A phenylalanine just past a short loop is the landmark of this largely helical site on the target, a COX assembly mitochondrial protein from Eurotiomycetidae. The binder is a nanobody. All structures and binding effects here are computed predictions, and none has been measured.

Target sequence: MSASSEAQPASTPQHLNIHNPLPLSATQEQQVKEIYYKRVRGYCAPEIKAFAECARGRTFTTTWVCREQRLAMNTCMLAHAKPEELDRAREEWFAGREARRREREEQEAAVEKRRQEVIKMMREDDMK

Starting nanobody: EVQLVESGGGLVQAGGSLRLSCVASGIELGPFPLAWYRQPPGNERDWVATILLGMTFYADSVKGRFTVSRDNAKNTLYLQMNSLEPEDTATYYCWDLMHDIWGQGTLVTVSS

Predicted complex (target, then binder):
């Protein structure tokens, strides 16, 4: 494997450098990011809700009136929006990989079923 | 040196669209809260939209017409403004809530 570049296409994942994370597609990185955001929101939900409720519909005075809520939210986010939490989100993404694969297969099957329905309708029109 | 710079403002007819950008330099915006505010001529600076941790919030007056988004790779906050009305005429500012930093603003003028 290390002696031949021809083995790379079929076994590229097993040849990844141990310092490089498994390459993820842009869609997969977005899914990891969404898990990360959900985890941080979970820790800081009260502070985020308090700021959002205070700021709703307010003018520039929000910077003064909601200052305490903003600082509380910032403090919570600094404590939890860290690289370690992104790593945990990535771990969670891998752990849930089988469930997402099954869902994708179901979605693809639904798309194919609709495609076949359209083809069937087109065939019926052609037979007229 | 830490700066936020807004751009994309200009003159547009009612019903038109504009996309504003706010580019940060000297800091990384990260996942932290970012907001758009606007100051109509002769009035106070009003809240428009906020984005934090994948969630978005909008003032009632812009809900359904404006969309806030971010691109962390470009260190940029966006505001897509559709179905613009003359009442949307204002100088638009971005605000980094974590660092308490404002941009200098970009003027949007919506003609009837």
């Amino acid at each position: 494997m290390s002696a031949s570049s021809e083995a790379q296409p079929a076994s590229t994942p097993q040849h990844l450098n141990i310092h490089n994370p498994l390459p993820l597609s842009a869609t997969q990185e977005q899914q990891v990011k969404e898990i990360y955001y959900k985890r941080v929101r979970g820790y800081c939900a009260p502070e985020i809700k308090a700021f959002a409720e205070c700021a709703r519909g307010r003018t520039f005075t929000t910077t003064w009136v909601c200052r305490e809520q903003r600082l509380a939210m910032n403090t919570c986010m600094l404590a939890h929006a860290k690289p370690e939490e992104l790593d945990r989100a990535r771990e969670e993404w891998f752990a849930g990989r089988e469930a997402r694969r099954r869902e994708r297969e179901e979605q693809e099957a639904a798309v194919e079923k609709r495609r076949q329905e359209v083809i069937k309708m087109m065939r019926e029109d052609d037979m007229k | 040196e830490v700066q936020l710079v807004e751009s994309g403002g200009g003159l547009v007819q009612a019903g038109g669209s504009l996309r504003l950008s706010c580019v940060a330099s000297g800091i990384e915006l990260g996942p932290f809260p970012l907001a758009w505010y606007r100051q109509p001529p002769g009035n106070e600076r009003d809240w428009v939209a906020t984005i934090l941790l994948g969630m978005t919030f909008y003032a009632d007056s812009v809900k359904g017409r404006f969309t806030v988004s971010r691109d962390n790779a470009k260190n940029t906050l966006y505001l897509q403004m559709n179905s613009l009305e003359p009442e949307d005429t204002a100088t638009y500012y971005c605000w980094d809530l974590m660092h308490d930093i404002w941009g200098q603003g970009t003027l949007v003028t919506v003609s009837s």

Numbering runs sequentially along each chain, with no antibody scheme. In the starting model, the nanobody's framework residues Tyr37, Arg45 and Trp102 gather around that landmark, target Phe60, while its three CDR loops lie against the helices. Each trial is compared with the baseline, meaning the best design so far.

Trial 1, p.Phe57Trp in CDR2, leaves predicted affinity about the same. The phenylalanine only grazes target Ala52, and the larger tryptophan finds no lasting partner, so there seems to be little at stake in this swap. The baseline keeps Phe57.

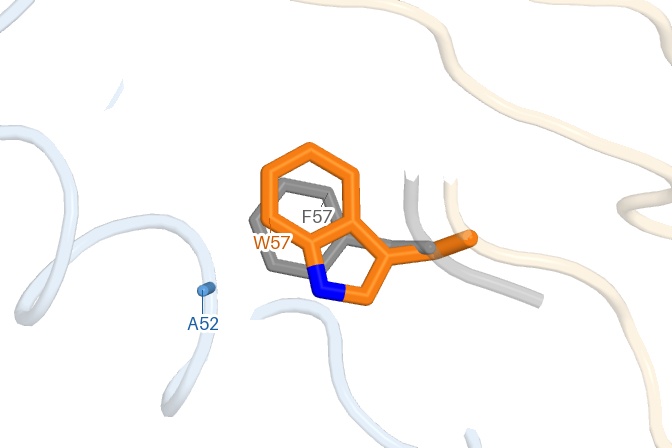
Close-up of p.Phe57Trp beside target Ala52, with the old side chain gray, the new one orange and target residues blue. The close-ups each come from a single predicted structure, whose polar contacts are dashed; the description keeps to bonds found in a majority of the models.

Trial 2 is p.Asp100Phe in CDR3, and predicted binding is far weaker. The aspartate forms a salt bridge with target Arg70, which an uncharged ring cannot reproduce. That is a likely cause, although the variant cannot be placed reliably on the target.

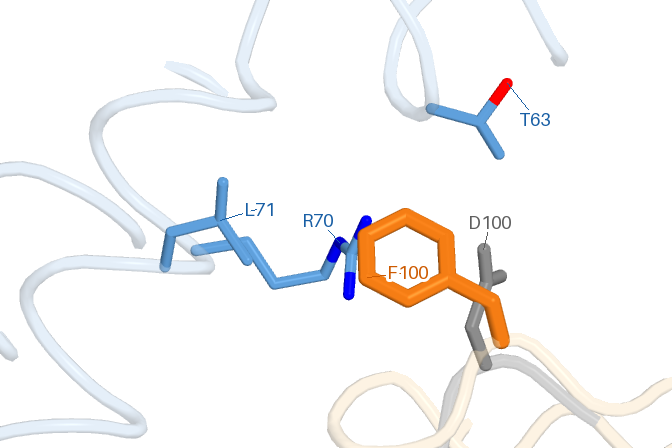
The p.Asp100Phe variant laid onto the baseline pose, with target Thr63, Arg70 and Leu71.

With p.Phe32Leu in CDR1, trial 3 decreases predicted affinity. The ring rests on target Met77 and Leu78, whereas leucine holds no steady contact, presumably because it is too small to cover this hydrophobic patch. Binder Leu97 also stops packing against target Arg70. New hydrogen bonds to target Tyr37, Thr59 and Asn74 evidently do not compensate.

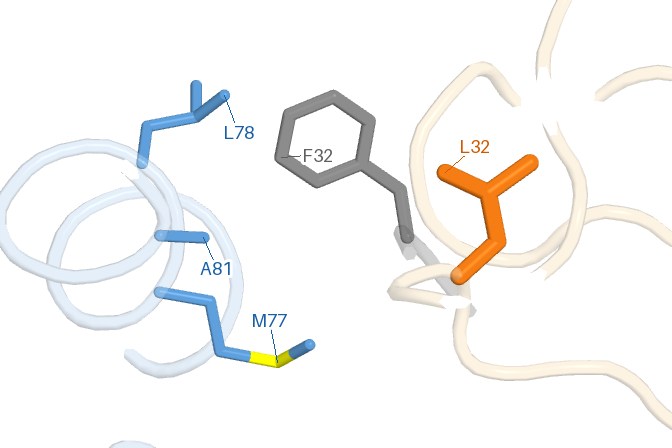
The p.Phe32Leu mutation with target Met77, Leu78 and Ala81.

Trial 4, p.Asp100Thr, has a strongly negative predicted effect. Threonine is small and polar but has no charge to offer target Arg70, and no dependable pose emerges. With two very different neutral replacements faring alike, the salt bridge looks like what matters here.

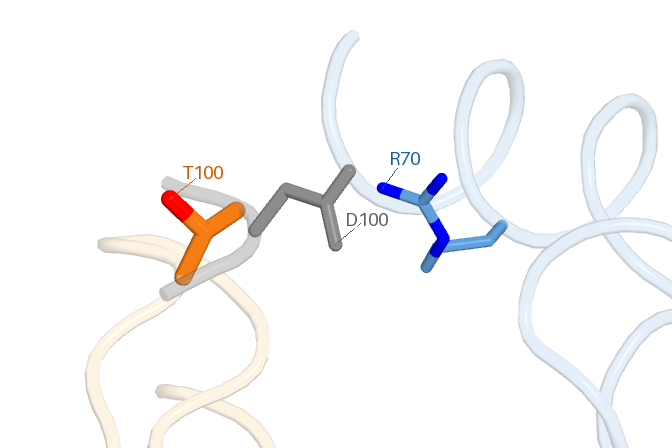
The p.Asp100Thr mutation beside target Arg70.

In trial 5, p.Gly54Glu in CDR2, predicted affinity decreases sharply. The glycine lightly brushes target Tyr37 and Arg41. You might expect a glutamate to pair with that arginine, but the variant has no trustworthy pose, so contacts cannot tell us whether length, charge or loop shape is responsible.

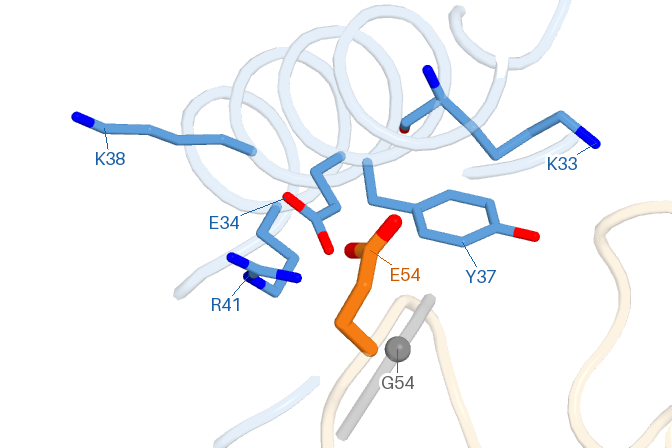
The p.Gly54Glu variant laid onto the baseline pose, with target Lys33, Glu34, Tyr37, Lys38 and Arg41.

Trial 6 makes p.Leu53Ile in CDR2, and predicted binding is much weaker. Leucine nestles among target Tyr37, Val40, Arg41 and Met77. Isoleucine loses Val40 while keeping the others and the backbone hydrogen bond to Arg41, and binder Phe32 picks up target Ala81. Moving the branch closer to the backbone probably spoils the fit against Val40.

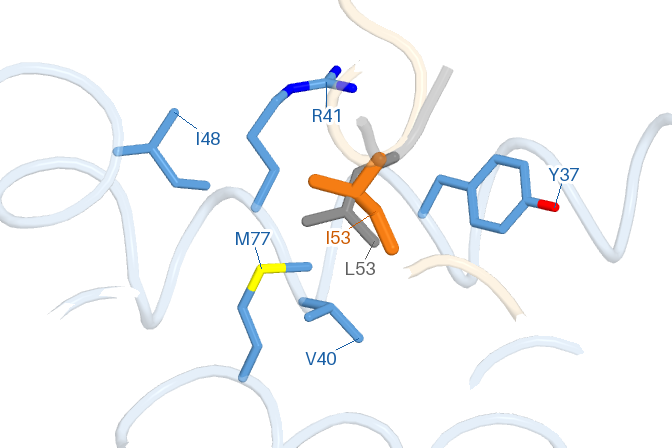
The p.Leu53Ile mutation among target Tyr37, Val40, Arg41, Ile48 and Met77.

For trial 7, p.Leu97Lys in CDR3, the predicted effect is large and negative. Leucine lies against target Phe51 and Arg70, with its backbone hydrogen-bonded to Arg70 and Asn74. The lysine variant's placement is uncertain, but a positive charge would plausibly be unwelcome in a greasy spot beside an arginine.

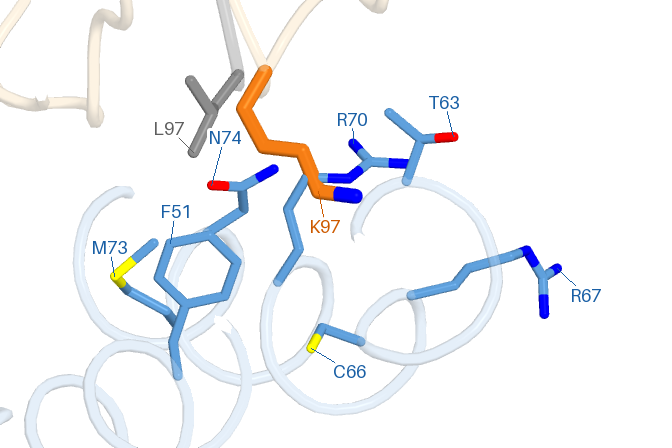
The p.Leu97Lys variant laid onto the baseline pose, with target Phe51, Thr63, Cys66, Arg67, Arg70, Met73 and Asn74.

Trial 8 makes p.Leu52Ile in CDR2, and predicted affinity increases. Both isomers touch target Ile48 and Met73. The difference appears in the framework, where binder Tyr37 gains a hydrogen bond to target Thr62, and in CDR3, where Trp95 settles against the same threonine. The altered shape may let the whole nanobody seat better. This mutation joins the baseline.

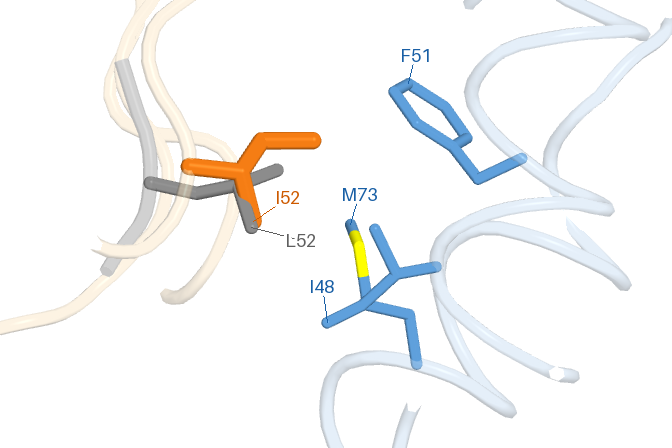
The p.Leu52Ile mutation with target Ile48, Phe51 and Met73.

Trial 9, p.Pro33Leu in CDR1, gives far weaker predicted binding. Proline contacts target Met73 and Met77, while leucine keeps only Met73 and the nanobody shifts. Binder Ile52 gains target Phe51 and Met77, but binder Arg45 loses its packing and backbone hydrogen bond with target Phe60, and binder Trp95 leaves Thr62. The compact, rigid proline likely helps keep the interface in register.

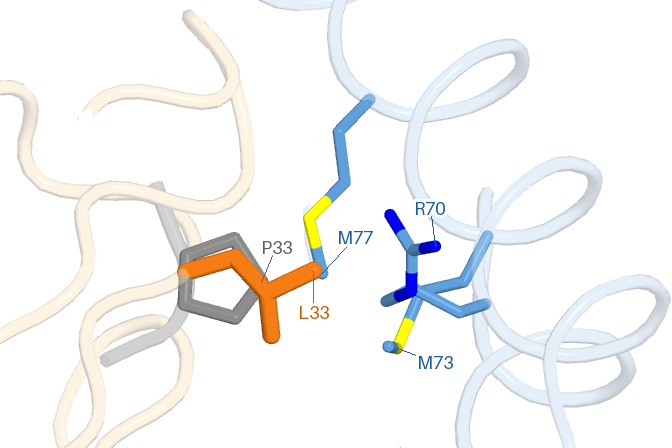
The p.Pro33Leu mutation with target Arg70, Met73 and Met77.

With p.Leu97Ile, trial 10 is essentially neutral for predicted affinity. Isoleucine preserves the packing against target Phe51 and Arg70 and the backbone bond to Arg70. The bond to target Asn74 passes to the backbone of binder Met98, and other gains and losses appear to cancel. Leu97 stays.

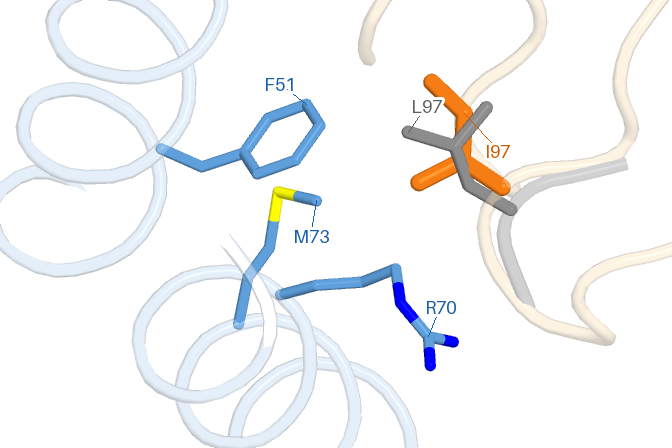
The p.Leu97Ile mutation with target Phe51, Arg70 and Met73.

In trial 11, p.Ile52Phe, predicted affinity decreases greatly. The ring keeps target Ile48 and Met73 and even adds Met77, yet binder Tyr37 and Trp95 both lose target Thr62. Extra bulk may buy local contact at the expense of seating elsewhere.

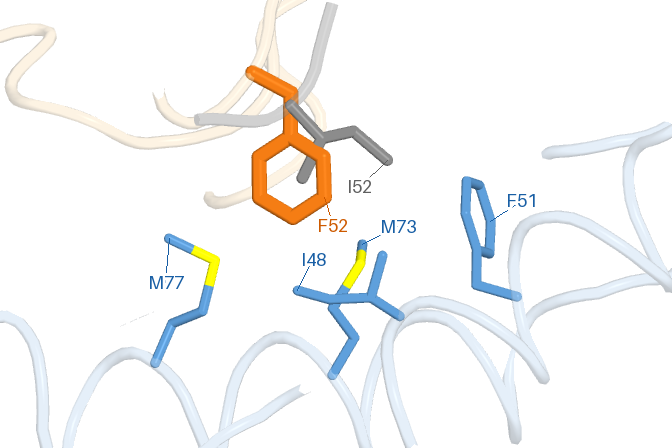
The p.Ile52Phe mutation among target Ile48, Phe51, Met73 and Met77.

Trial 12, p.Pro31Leu in CDR1, has a negative predicted effect. In the current baseline the proline leans on target Tyr37, whereas leucine reaches target Tyr36 and Ala81. Binder Glu28 gains a salt bridge to target Lys33, but binder Phe32 slips off target Leu78 and the contacts with target Thr62 disappear again. Those losses seem to outweigh the gains.

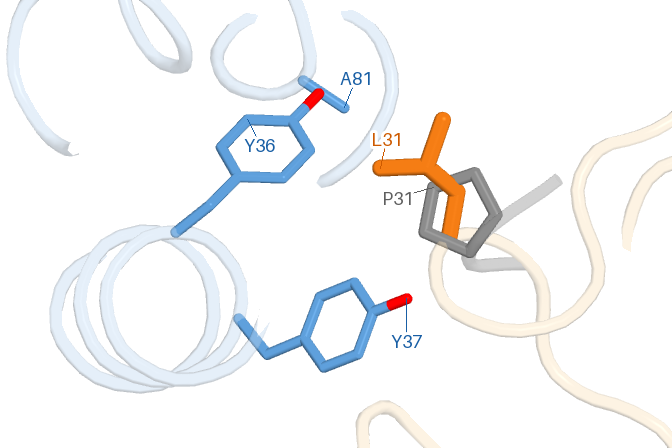
The p.Pro31Leu mutation with target Tyr36, Tyr37 and Ala81.

Trial 13 is p.Gly54Asn, and predicted binding is stronger. Where glycine hardly reaches the target, asparagine packs against target Tyr37 and hydrogen-bonds to Arg41. Binder Leu53 gives up its backbone bond to that arginine, and Ile52 gains target Met77. A short, neutral amide apparently fits where the longer, charged glutamate does not. The baseline now carries p.Leu52Ile + p.Gly54Asn.

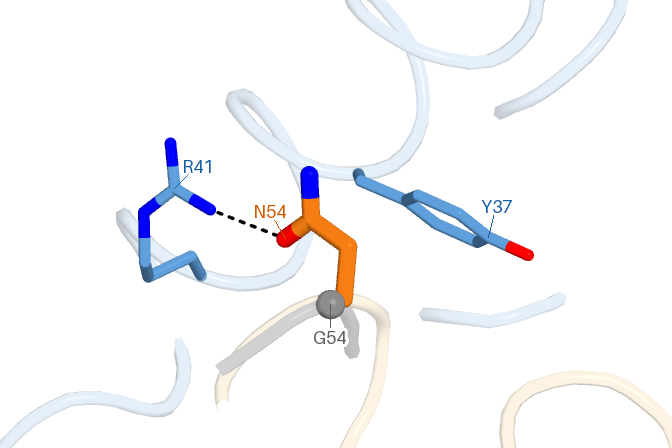
The p.Gly54Asn mutation beside target Tyr37 and Arg41.

Trial 14, p.Met98Ile in CDR3, makes no appreciable difference to predicted binding. Either side chain rests on target Asn74 and Leu78, suggesting some tolerance in hydrophobic shape. The baseline retains methionine.

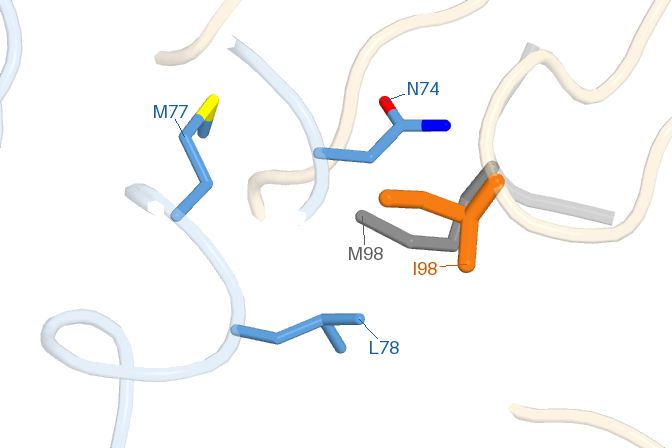
The p.Met98Ile mutation with target Asn74, Met77 and Leu78.

With p.Leu53Val in trial 15, predicted affinity decreases steeply. Valine still touches target Tyr37 and Arg41 but seems too short for Val40 and Met77. Binder Ile52 loses Met77 too, and framework Trp47 loses its backbone hydrogen bond with target Arg58.

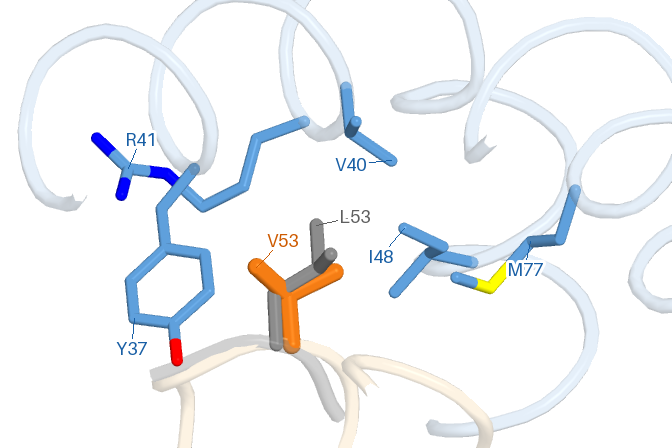
The p.Leu53Val mutation among target Tyr37, Val40, Arg41, Ile48 and Met77.

Trial 16, p.Leu53Ala, makes predicted binding far weaker. Of leucine's partners, alanine retains only target Tyr37. Isoleucine, valine and alanine all miss target Val40, which supports the idea that this position depends on leucine's particular reach.

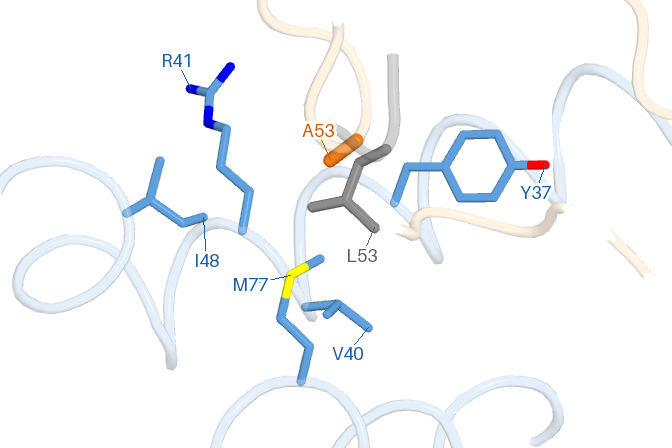
The p.Leu53Ala mutation among target Tyr37, Val40, Arg41, Ile48 and Met77.

In trial 17, p.Leu97Phe, the predicted effect is strongly negative. The ring keeps leucine's packing with target Phe51 and Arg70, and the backbone hydrogen bonds persist. Over in CDR2, Asn54 loses its hydrogen bond to target Arg41. Crowding is possible, but the contacts do not explain so large a drop.

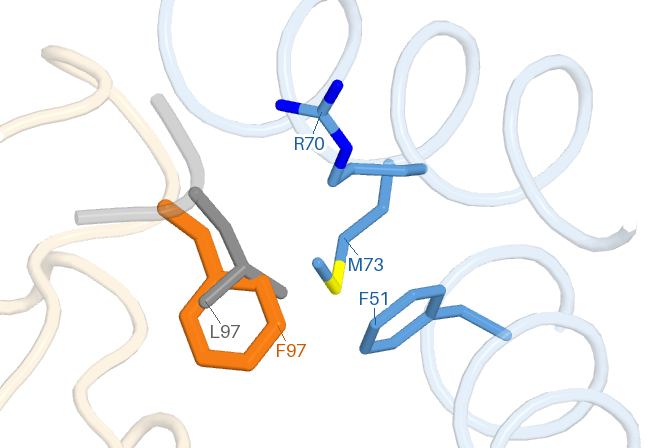
The p.Leu97Phe mutation with target Phe51, Arg70 and Met73.

The best design overall is p.Leu52Ile + p.Gly54Asn, with a confidently modelled interface and much stronger predicted binding than the starting nanobody.

Final sequence: EVQLVESGGGLVQAGGSLRLSCVASGIELGPFPLAWYRQPPGNERDWVATIILNMTFYADSVKGRFTVSRDNAKNTLYLQMNSLEPEDTATYYCWDLMHDIWGQGTLVTVSS

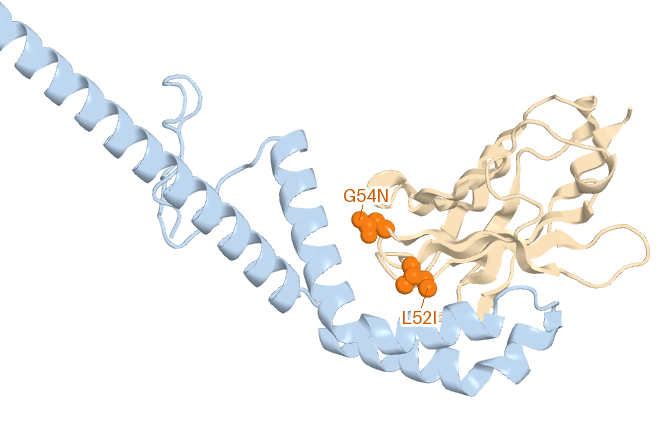
The whole final complex, with the target pale blue, the binder pale orange and the side chains changed by p.Leu52Ile + p.Gly54Asn as orange spheres.

For this target, the predictions favor closely sized hydrophobic side chains against the helices. In CDR2, that means Ile52 on target Ile48, Met73 and Met77, and Leu53 reaching target Val40. In CDR1, they favor an aromatic Phe32 over target Met77 and Leu78, flanked by prolines. In CDR3, position 97 takes leucine or isoleucine against target Phe51, and position 98 takes methionine or isoleucine.

Around that core, they favor a negative charge at binder position 100 for target Arg70 and a short, neutral amide at 54 for target Tyr37 and Arg41. Binder Tyr37, Glu44, Arg45, Trp47 and Trp102 hold the target's stretch from Arg56 to Thr63 in the model, though no trial mutates them.

The changes to avoid, by these predictions, are aromatic bulk at 52 or 97, shorter or beta-branched residues at 53, leucine at 31 to 33, glutamate at 54, lysine at 97 and loss of the charge at 100. Check the whole interface after each mutation, since a new local contact can come with a costlier loss elsewhere.